# Mutating a nanobody against a Clostridium DUF4364 protein

The starting design is a 120-residue nanobody set against a DUF4364 family protein from Clostridium. The structures and binding effects here are all a prediction model's best guesses, with nothing measured.

Target: MFEIKDNNDVDFTQRPNPIPYNYRLSYKVSQICLILKLSVARGGVSMTKIQMLASALLSDKEAERLVDLTNGFSWNYLVRYDPTVIRALKYGLFDGLIIQQDNEKYRLSDKGKEFVRKIQNDKTLMIREKEFLNTYSQKLTENVINMLMVQWRYDDVNNK

Starting nanobody: EVQLVESGGGLVQPGGSLRLSCTTSTSSFTPIFEGWYRQAPGKQRELVASIIDGRWPSYADSMKGRFTISRDNARNTVFLEMNNLTTEDTAVYYCNARLQTSSGRVLQYWGQGTQVTVSS

Predicted starting complex, target first:
């Protein structure tokens, strides 16, 4: 179970100063939920896909790396495992926004869908994230991700 | 063995149009990526247009609105429709495919290239 109070590393009792920490976590949770809504495919969304899209949302440079991959301009893509994504995902699971399926992939709960609908309806919220994900979340297919995983495990000499 | 065969190149006047074709000779393999590249003399090969999983086209910025990539799944053929051509489009055009085998490996193939020449 994900617990915010665990080990006091996350001081949930900082009620006089909740805005800096709560805002950052809430913002990341919102990003993850948007990713799940806009990346939905049969069978859910993989952890690898969540990490790749979350990384692309960090900066224009990271976004450009993902765009180059999905357009075929570059196949030198390194998936970064970001602990902040994991923490936000665990929080979303605990709060009932996110469901992990039997195949270990993720989707939004009904509560999560309603949460994202409010974000999508507010034209002032997360504009850049919405625009990027609407364009590129579907182009980052599980087949492309699997291709990357195979290439990292084996260099295929038959390509020569 | 898989081979990619391009066709449809040739000589065309500025403002003209061409349709390039790339047919996979035989394959039960799953296409992950299919793309058209071009290489002008003395220049590096560059991606022009691509299609992911036979569904999701993308274009280099300079080609948007002029070029269209599409796929005929029944014939294992990828097309590049090129319109409003200029002399800057003169190059050898290559098709490229990344195909997934039944074992999960991804293999890359290149065609031999087809010359496109735009001149008045």
């Amino acid at each position: 179970m994900f617990e915010i109070k665990d080990n006091n590393d996350v001081d949930f009792t900082q009620r006089p100063n909740p805005i800096p920490y709560n805002y950052r976590l809430s913002y990341k949770v919102s990003q993850i939920c948007l990713i799940l809504k806009l990346s939905v495919a049969r069978g859910g969304v993989s952890m690898t896909k969540i990490q790749m899209l979350a990384s692309a949302l960090l900066s224009d440079k990271e976004a450009e790396r993902l765009v180059d991959l999905t357009n075929g301009f570059s196949w030198n893509y390194l998936v970064r495992y970001d602990p902040t994504v994991i923490r936000a995902l665990k929080y979303g699971l605990f709060d009932g926004l996110i469901i992990q399926q039997d195949n270990e992939k993720y989707r939004l709960s009904d509560k999560g869908k309603e949460f994202v609908r409010k974000i999508q309806n507010d034209k002032t919220l997360m504009i850049r994230e919405k625009e990027f994900l609407n364009t590129y979340s579907q182009k980052l297919t599980e087949n492309v991700i699997n291709m990357l995983m195979v290439q990292w495990r084996y260099d295929d000499v038959n390509n020569k | 063995e898989v081979q990619l065969v391009e066709s449809g190149g040739g000589l065309v006047q500025p403002g003209g149009s061409l349709r390039l074709s790339c047919t996979t000779s035989t394959s039960s393999f799953t296409p992950i990526f299919e793309g058209w590249y071009r290489q002008a003399p003395g220049k590096q090969r560059e991606l022009v247009a691509s299609i992911i999983d036979g569904r999701w086209p993308s274009y280099a910025d300079s080609m948007k609105g002029r070029f269209t990539i599409s796929r005929d799944n029944a014939r294992n053929t990828v097309f590049l429709e090129m319109n409003n051509l200029t002399t800057e489009d003169t190059a050898v055009y290559y098709c490229n495919a990344r195909l997934q085998t039944s074992s999960g490996r991804v293999l890359q193939y290149w065609g031999q290239g087809t010359q496109v020449t735009v001149s008045s």

Numbering runs sequentially along each chain, without an antibody scheme.

The nanobody meets two stretches of the target. At the first, its Tyr37, Ser50 and Ser58 hydrogen-bond to target Asn71 or Gly72, with Phe33 and Leu47 packed alongside. At the second, its Asp53 hydrogen-bonds to target Thr141 and Asn143, while Ile32 and Ile52 cover Val144. Nanobody Arg98, in CDR3, spans both stretches by touching target Trp75 and Met147.

## Ser50Tyr and Ser58Tyr

Applied to the starting design, Ser50Tyr with Ser58Tyr is predicted to disfavor binding. Both serines hydrogen-bond to target Asn71, and the variant has no reliable placement. Two aromatic rings may be too bulky here.

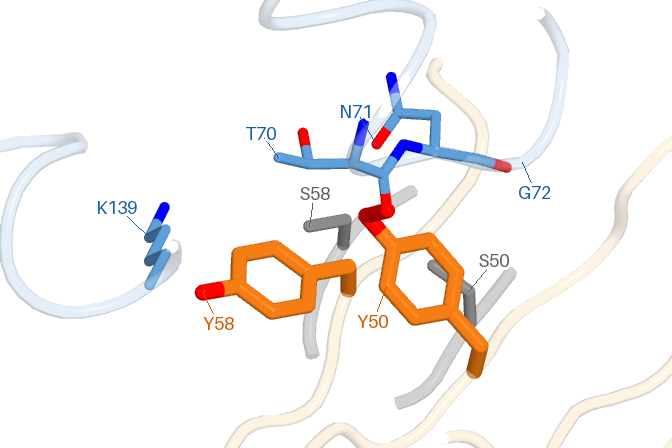
Ser50Tyr and Ser58Tyr near Asn71 and Lys139, with old side chains gray, new ones orange and target residues blue. Only one of the repeated predictions is pictured each time, with dashes for its possible hydrogen bonds; the text counts only contacts that most of the models share.

## Ile52Leu and Asp53Trp

Against the running best, still the starting design, the Ile52Leu/Asp53Trp variant loses on predicted affinity. Its position on the target is uncertain. Tryptophan cannot accept hydrogen bonds as Asp53 does at target Thr141 and Asn143, a plausible cost.

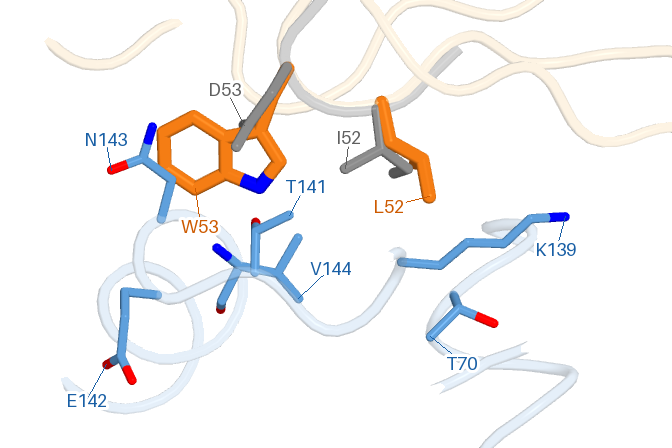
Ile52Leu and Asp53Trp, overlaid on the earlier pose, near target Thr141, Asn143 and Val144.

## Asp53His and Val106Arg

With Asp53His and Val106Arg, modelled binding goes down. No dependable complex emerges. The nanobody gives up the same carboxylate and puts a charge where valine lay against target Met147, and either could hurt.

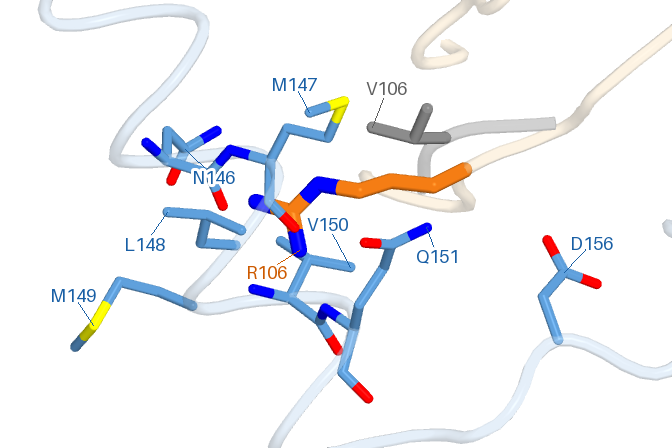
Val106Arg, overlaid on the earlier pose, near target Met147 and Val150.

## Phe33Met and Gln100Glu

With Phe33Met and Gln100Glu, the nanobody is expected to grip the target worse. Its Phe33 rests on target Gly72 and Trp75, while Gln100 only grazes Asn146. The variant's placement is too uncertain to show why it loses.

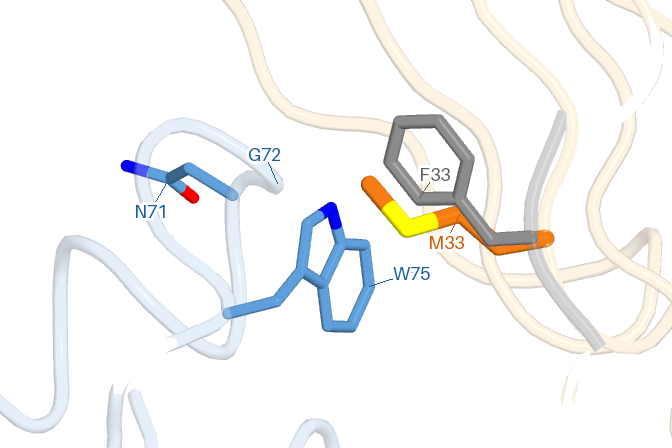
Phe33Met, overlaid on the earlier pose, near target Gly72 and Trp75.

## Arg105Ser and Val106Leu

Relative to the running best, Arg105Ser with Val106Leu seems to disfavor complex formation in the model. Nanobody Arg105 has no lasting contact, and leucine keeps the hydrophobic character that Val106 offers target Met147. The variant finds no clear position, and the contacts leave that unexplained.

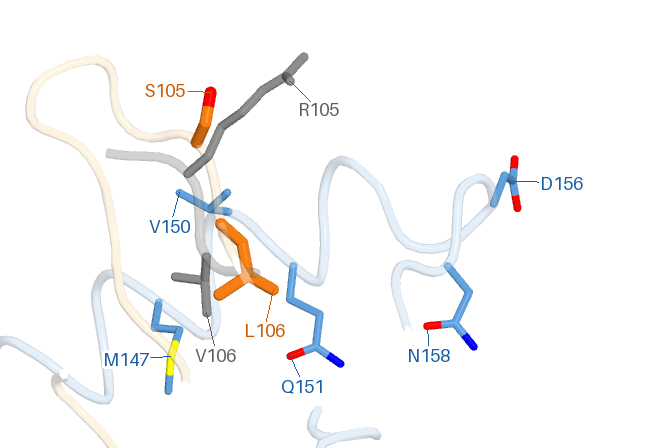
Arg105Ser and Val106Leu near target Met147 and Val150.

## Ser50Ala and Ser58Arg

Applied to the running best, Ser50Ala with Ser58Arg is predicted to disfavor binding. Again the model cannot settle on a complex. Alanine lacks the hydroxyl that bonds to the backbone of target Asn71, and arginine may bring positive charge too close to target Lys139.

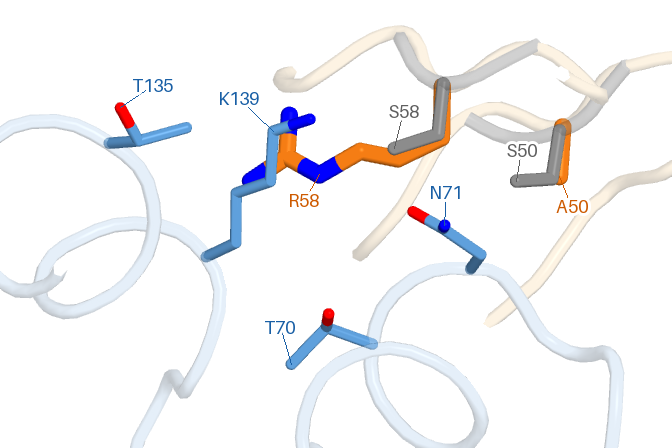
Ser50Ala and Ser58Arg, overlaid on the earlier pose, near target Asn71 and Lys139.

## Ile52Leu and Asp53Glu

The Ile52Leu/Asp53Glu variant wins on predicted affinity by a wide margin. Nanobody Leu52 keeps target Val144 and adds Lys139. Glu53 retains the hydrogen bond to Thr141 but trades Asn143 for packing against Val144.

The whole nanobody shifts. Its Ala60 meets target Phe73 and its Gly104 backbone bonds to Asn146, while hydrogen bonds to Gly72 and Lys139 disappear. Since Leu52 also appeared in the losing tryptophan variant, glutamate is clearly preferred to tryptophan at 53, perhaps for its flexible carboxylate. Both mutations carry forward.

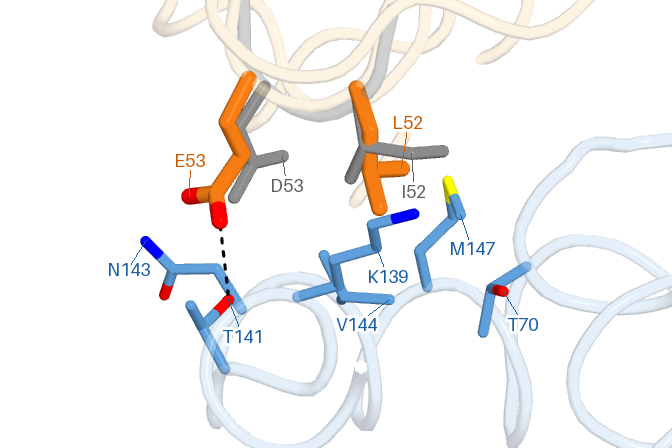
Ile52Leu and Asp53Glu near target Lys139, Thr141 and Val144.

## Trp56Gln and Gln100His

With Trp56Gln and Gln100His, modelled binding falls sharply and the placement becomes unreliable. Nanobody Trp56 lies against target Gln138 and Lys139, whereas Gln100 just brushes Asn143 and Asn146. Losing the broad ring is the likelier cause, though neither mutation is tested alone.

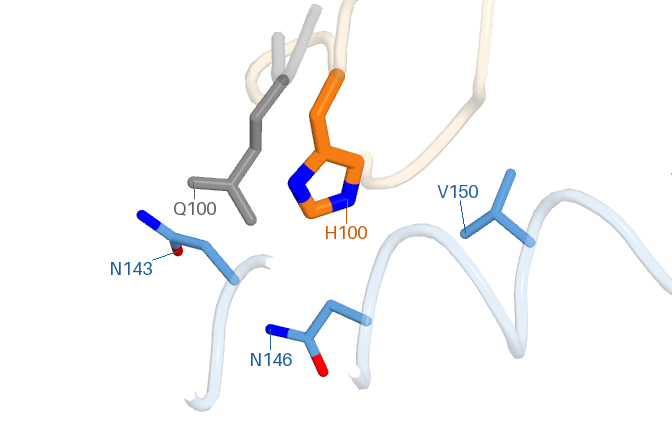
Gln100His near target Asn143 and Asn146.

## Ile32Thr and Arg55Asp

With Ile32Thr and Arg55Asp, the nanobody is expected to grip much worse. Its Thr32 touches the same target residues as isoleucine (Asn143, Val144 and Met147), but brings a hydroxyl to a largely hydrophobic patch. Asp55 loses a faint contact with target Gln138. Despite gains elsewhere, nanobody Leu52 slips from Lys139 and Val144 to Thr70, suggesting poorer packing around Val144.

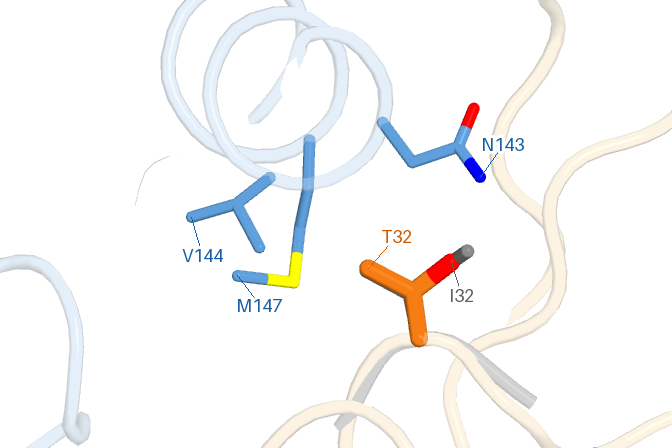
Ile32Thr near target Asn143, Val144 and Met147.

## Phe33Arg and Arg98Ile

Phe33Arg with Arg98Ile seems to favor complex formation in the model. Where phenylalanine only made packing contacts, nanobody Arg33 hydrogen-bonds to the backbone of target Leu69 and Thr70. These lie in a short helical stretch, whose carbonyls plausibly suit arginine's donors.

Nanobody Ile98 keeps target Met147 and adds Trp75 and Trp152, a natural setting for a hydrophobic side chain. Tyr37 regains its bond to target Gly72, though Gly104 loses its bond to Asn146. The pair joins the running best.

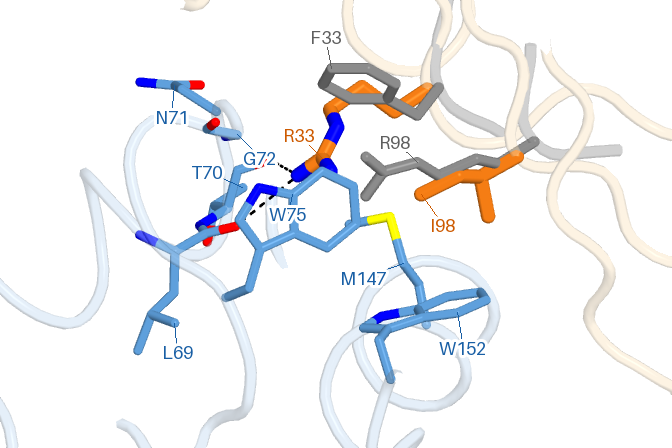
Phe33Arg and Arg98Ile near target Leu69, Thr70, Trp75, Met147 and Trp152.

## Thr30Leu and Asn96Trp

Thr30Leu with Asn96Trp is predicted to strongly disfavor binding. The original residues only skim target Asn143 and Trp75, respectively. The larger replacements may crowd the interface, but without a trustworthy complex that remains a guess.

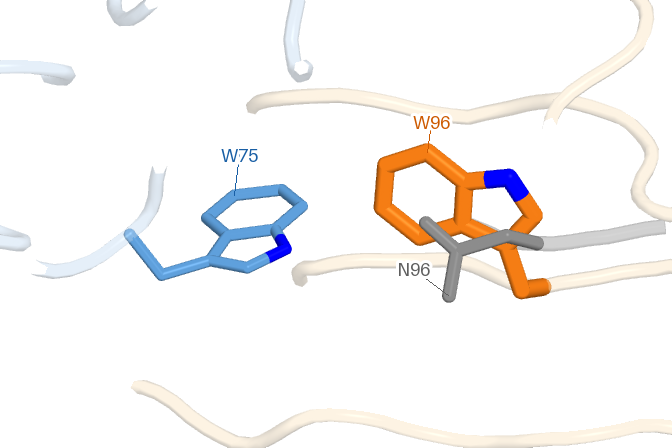
Asn96Trp near target Trp75.

## Ile32Thr and Ser50His

Against the running best, the Ile32Thr/Ser50His variant loses heavily on predicted affinity and cannot be placed reliably. Threonine again makes the contact with target Val144 and Met147 more polar, and histidine may not fit where serine bonds to the Asn71 backbone.

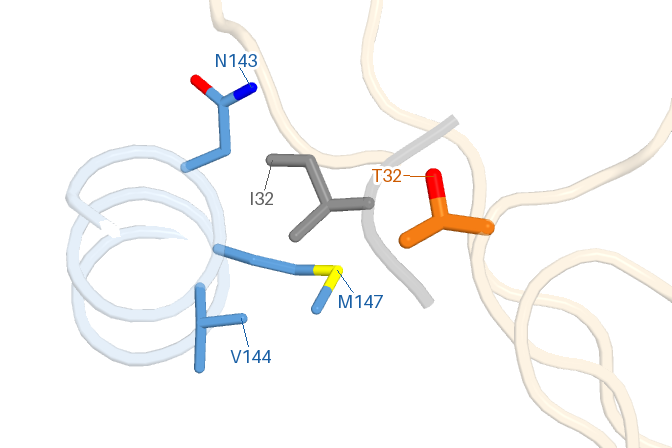
Ile32Thr near target Asn143, Val144 and Met147.

## Arg33Tyr and Glu53Asp

With Arg33Tyr and Glu53Asp, modelled binding drops steeply. Nanobody Tyr33 bonds to the backbone of target Leu69 but not Thr70, and Asp53 leaves Val144 for its old partner Asn143. The nanobody shifts, pulling its Tyr37 off target Gly72 and Trp75 and its Leu47 off Gly72. The longer arginine and glutamate may together hold a better alignment.

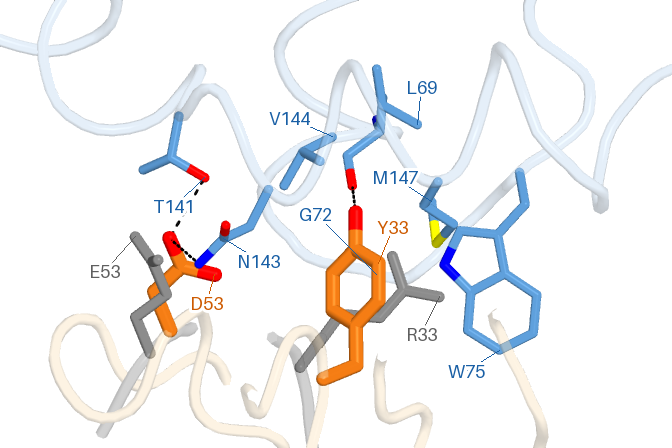
Arg33Tyr and Glu53Asp near target Leu69, Trp75, Thr141 and Asn143.

## Ser58Ala and Gln108Met

With Ser58Ala and Gln108Met, the nanobody is expected to grip better. Its Ala58 still touches target Asn71, without the hydrogen bond. Met108 keeps glutamine's contacts with target Trp75 and Trp152 and extends to Asp156 and Val157. A flexible, nonpolar chain probably suits those rings, although the credit cannot be divided. Both mutations are kept.

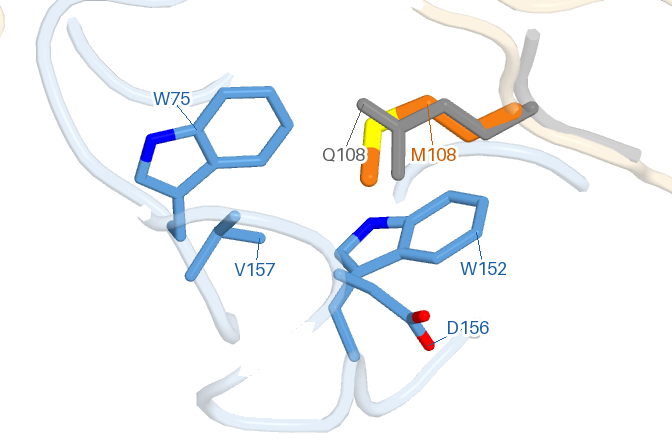
Gln108Met near target Trp75, Trp152, Asp156 and Val157.

## Ile32Val and Val106Met

Ile32Val with Val106Met seems to leave modelled complex formation about unchanged. Nanobody Val32 keeps isoleucine's partners, while Met106 gains target Asn143 and Met147 but loses Trp152. Both positions stay hydrophobic, which may explain the tie. The running best stands.

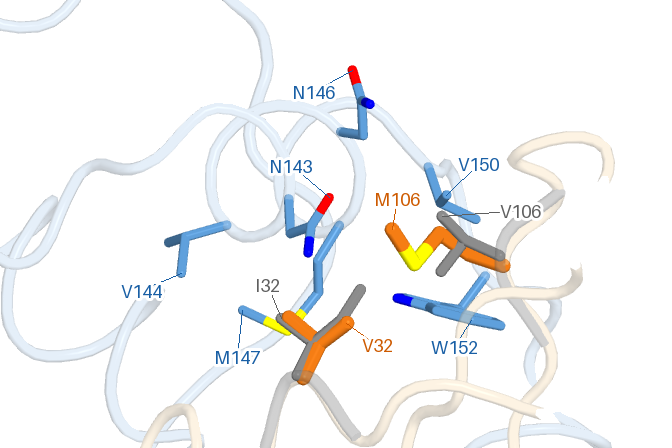
Ile32Val and Val106Met near target Val144, Met147, Val150 and Trp152.

## Ser50Lys and Ala58Gly

Applied to the running best, Ser50Lys with Ala58Gly is predicted to strongly disfavor binding. No convincing complex forms. Lysine puts a long, charged chain where serine meets the backbone of target Asn71, and glycine removes the methyl resting on that residue. Either could be responsible.

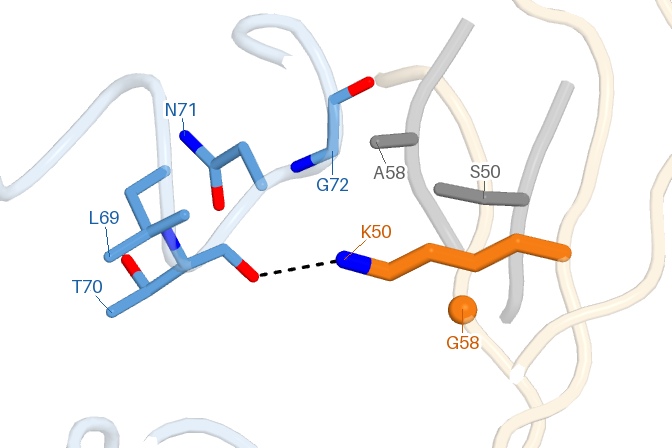
Ser50Lys and Ala58Gly near target Asn71 and Gly72.

## What this target wants

The best design carries Phe33Arg, Ile52Leu, Asp53Glu, Ser58Ala, Arg98Ile and Gln108Met. Its interface is modelled with confidence, and it is predicted to bind far better than the start.

Final nanobody: EVQLVESGGGLVQPGGSLRLSCTTSTSSFTPIREGWYRQAPGKQRELVASILEGRWPAYADSMKGRFTISRDNARNTVFLEMNNLTTEDTAVYYCNAILQTSSGRVLMYWGQGTQVTVSS

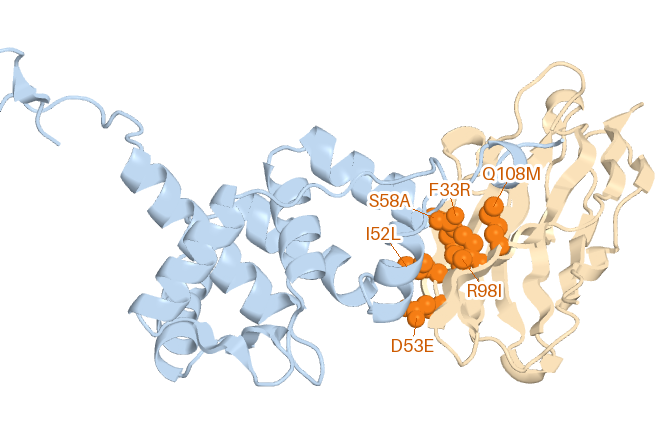
The final complex, with the target pale blue, the nanobody pale orange and the mutated side chains as orange spheres.

The predictions favor hydrogen-bond donors facing the target backbone from Leu69 to Gly72, supplied by nanobody Arg33, Tyr37 and Ser50. Next to them, a small residue at 58 suits target Asn71, and nanobody Leu47 and Ala60 meet Phe73.

Around target Val144 and Met147, they favor aliphatic residues at nanobody positions 32 and 52, with Glu53 bonding to target Thr141 and Trp56 lying against Gln138 and Lys139. Toward target Trp75, Val150 and Trp152, they favor hydrophobic side chains at 98, 106 and 108.

The changes to avoid are replacing Ser50, threonine at 32, rings at 53, and bulk at 58 or at 30 and 96. Every variant with one of these loses in the predictions, but mutations always come in pairs, so each warning is an inference.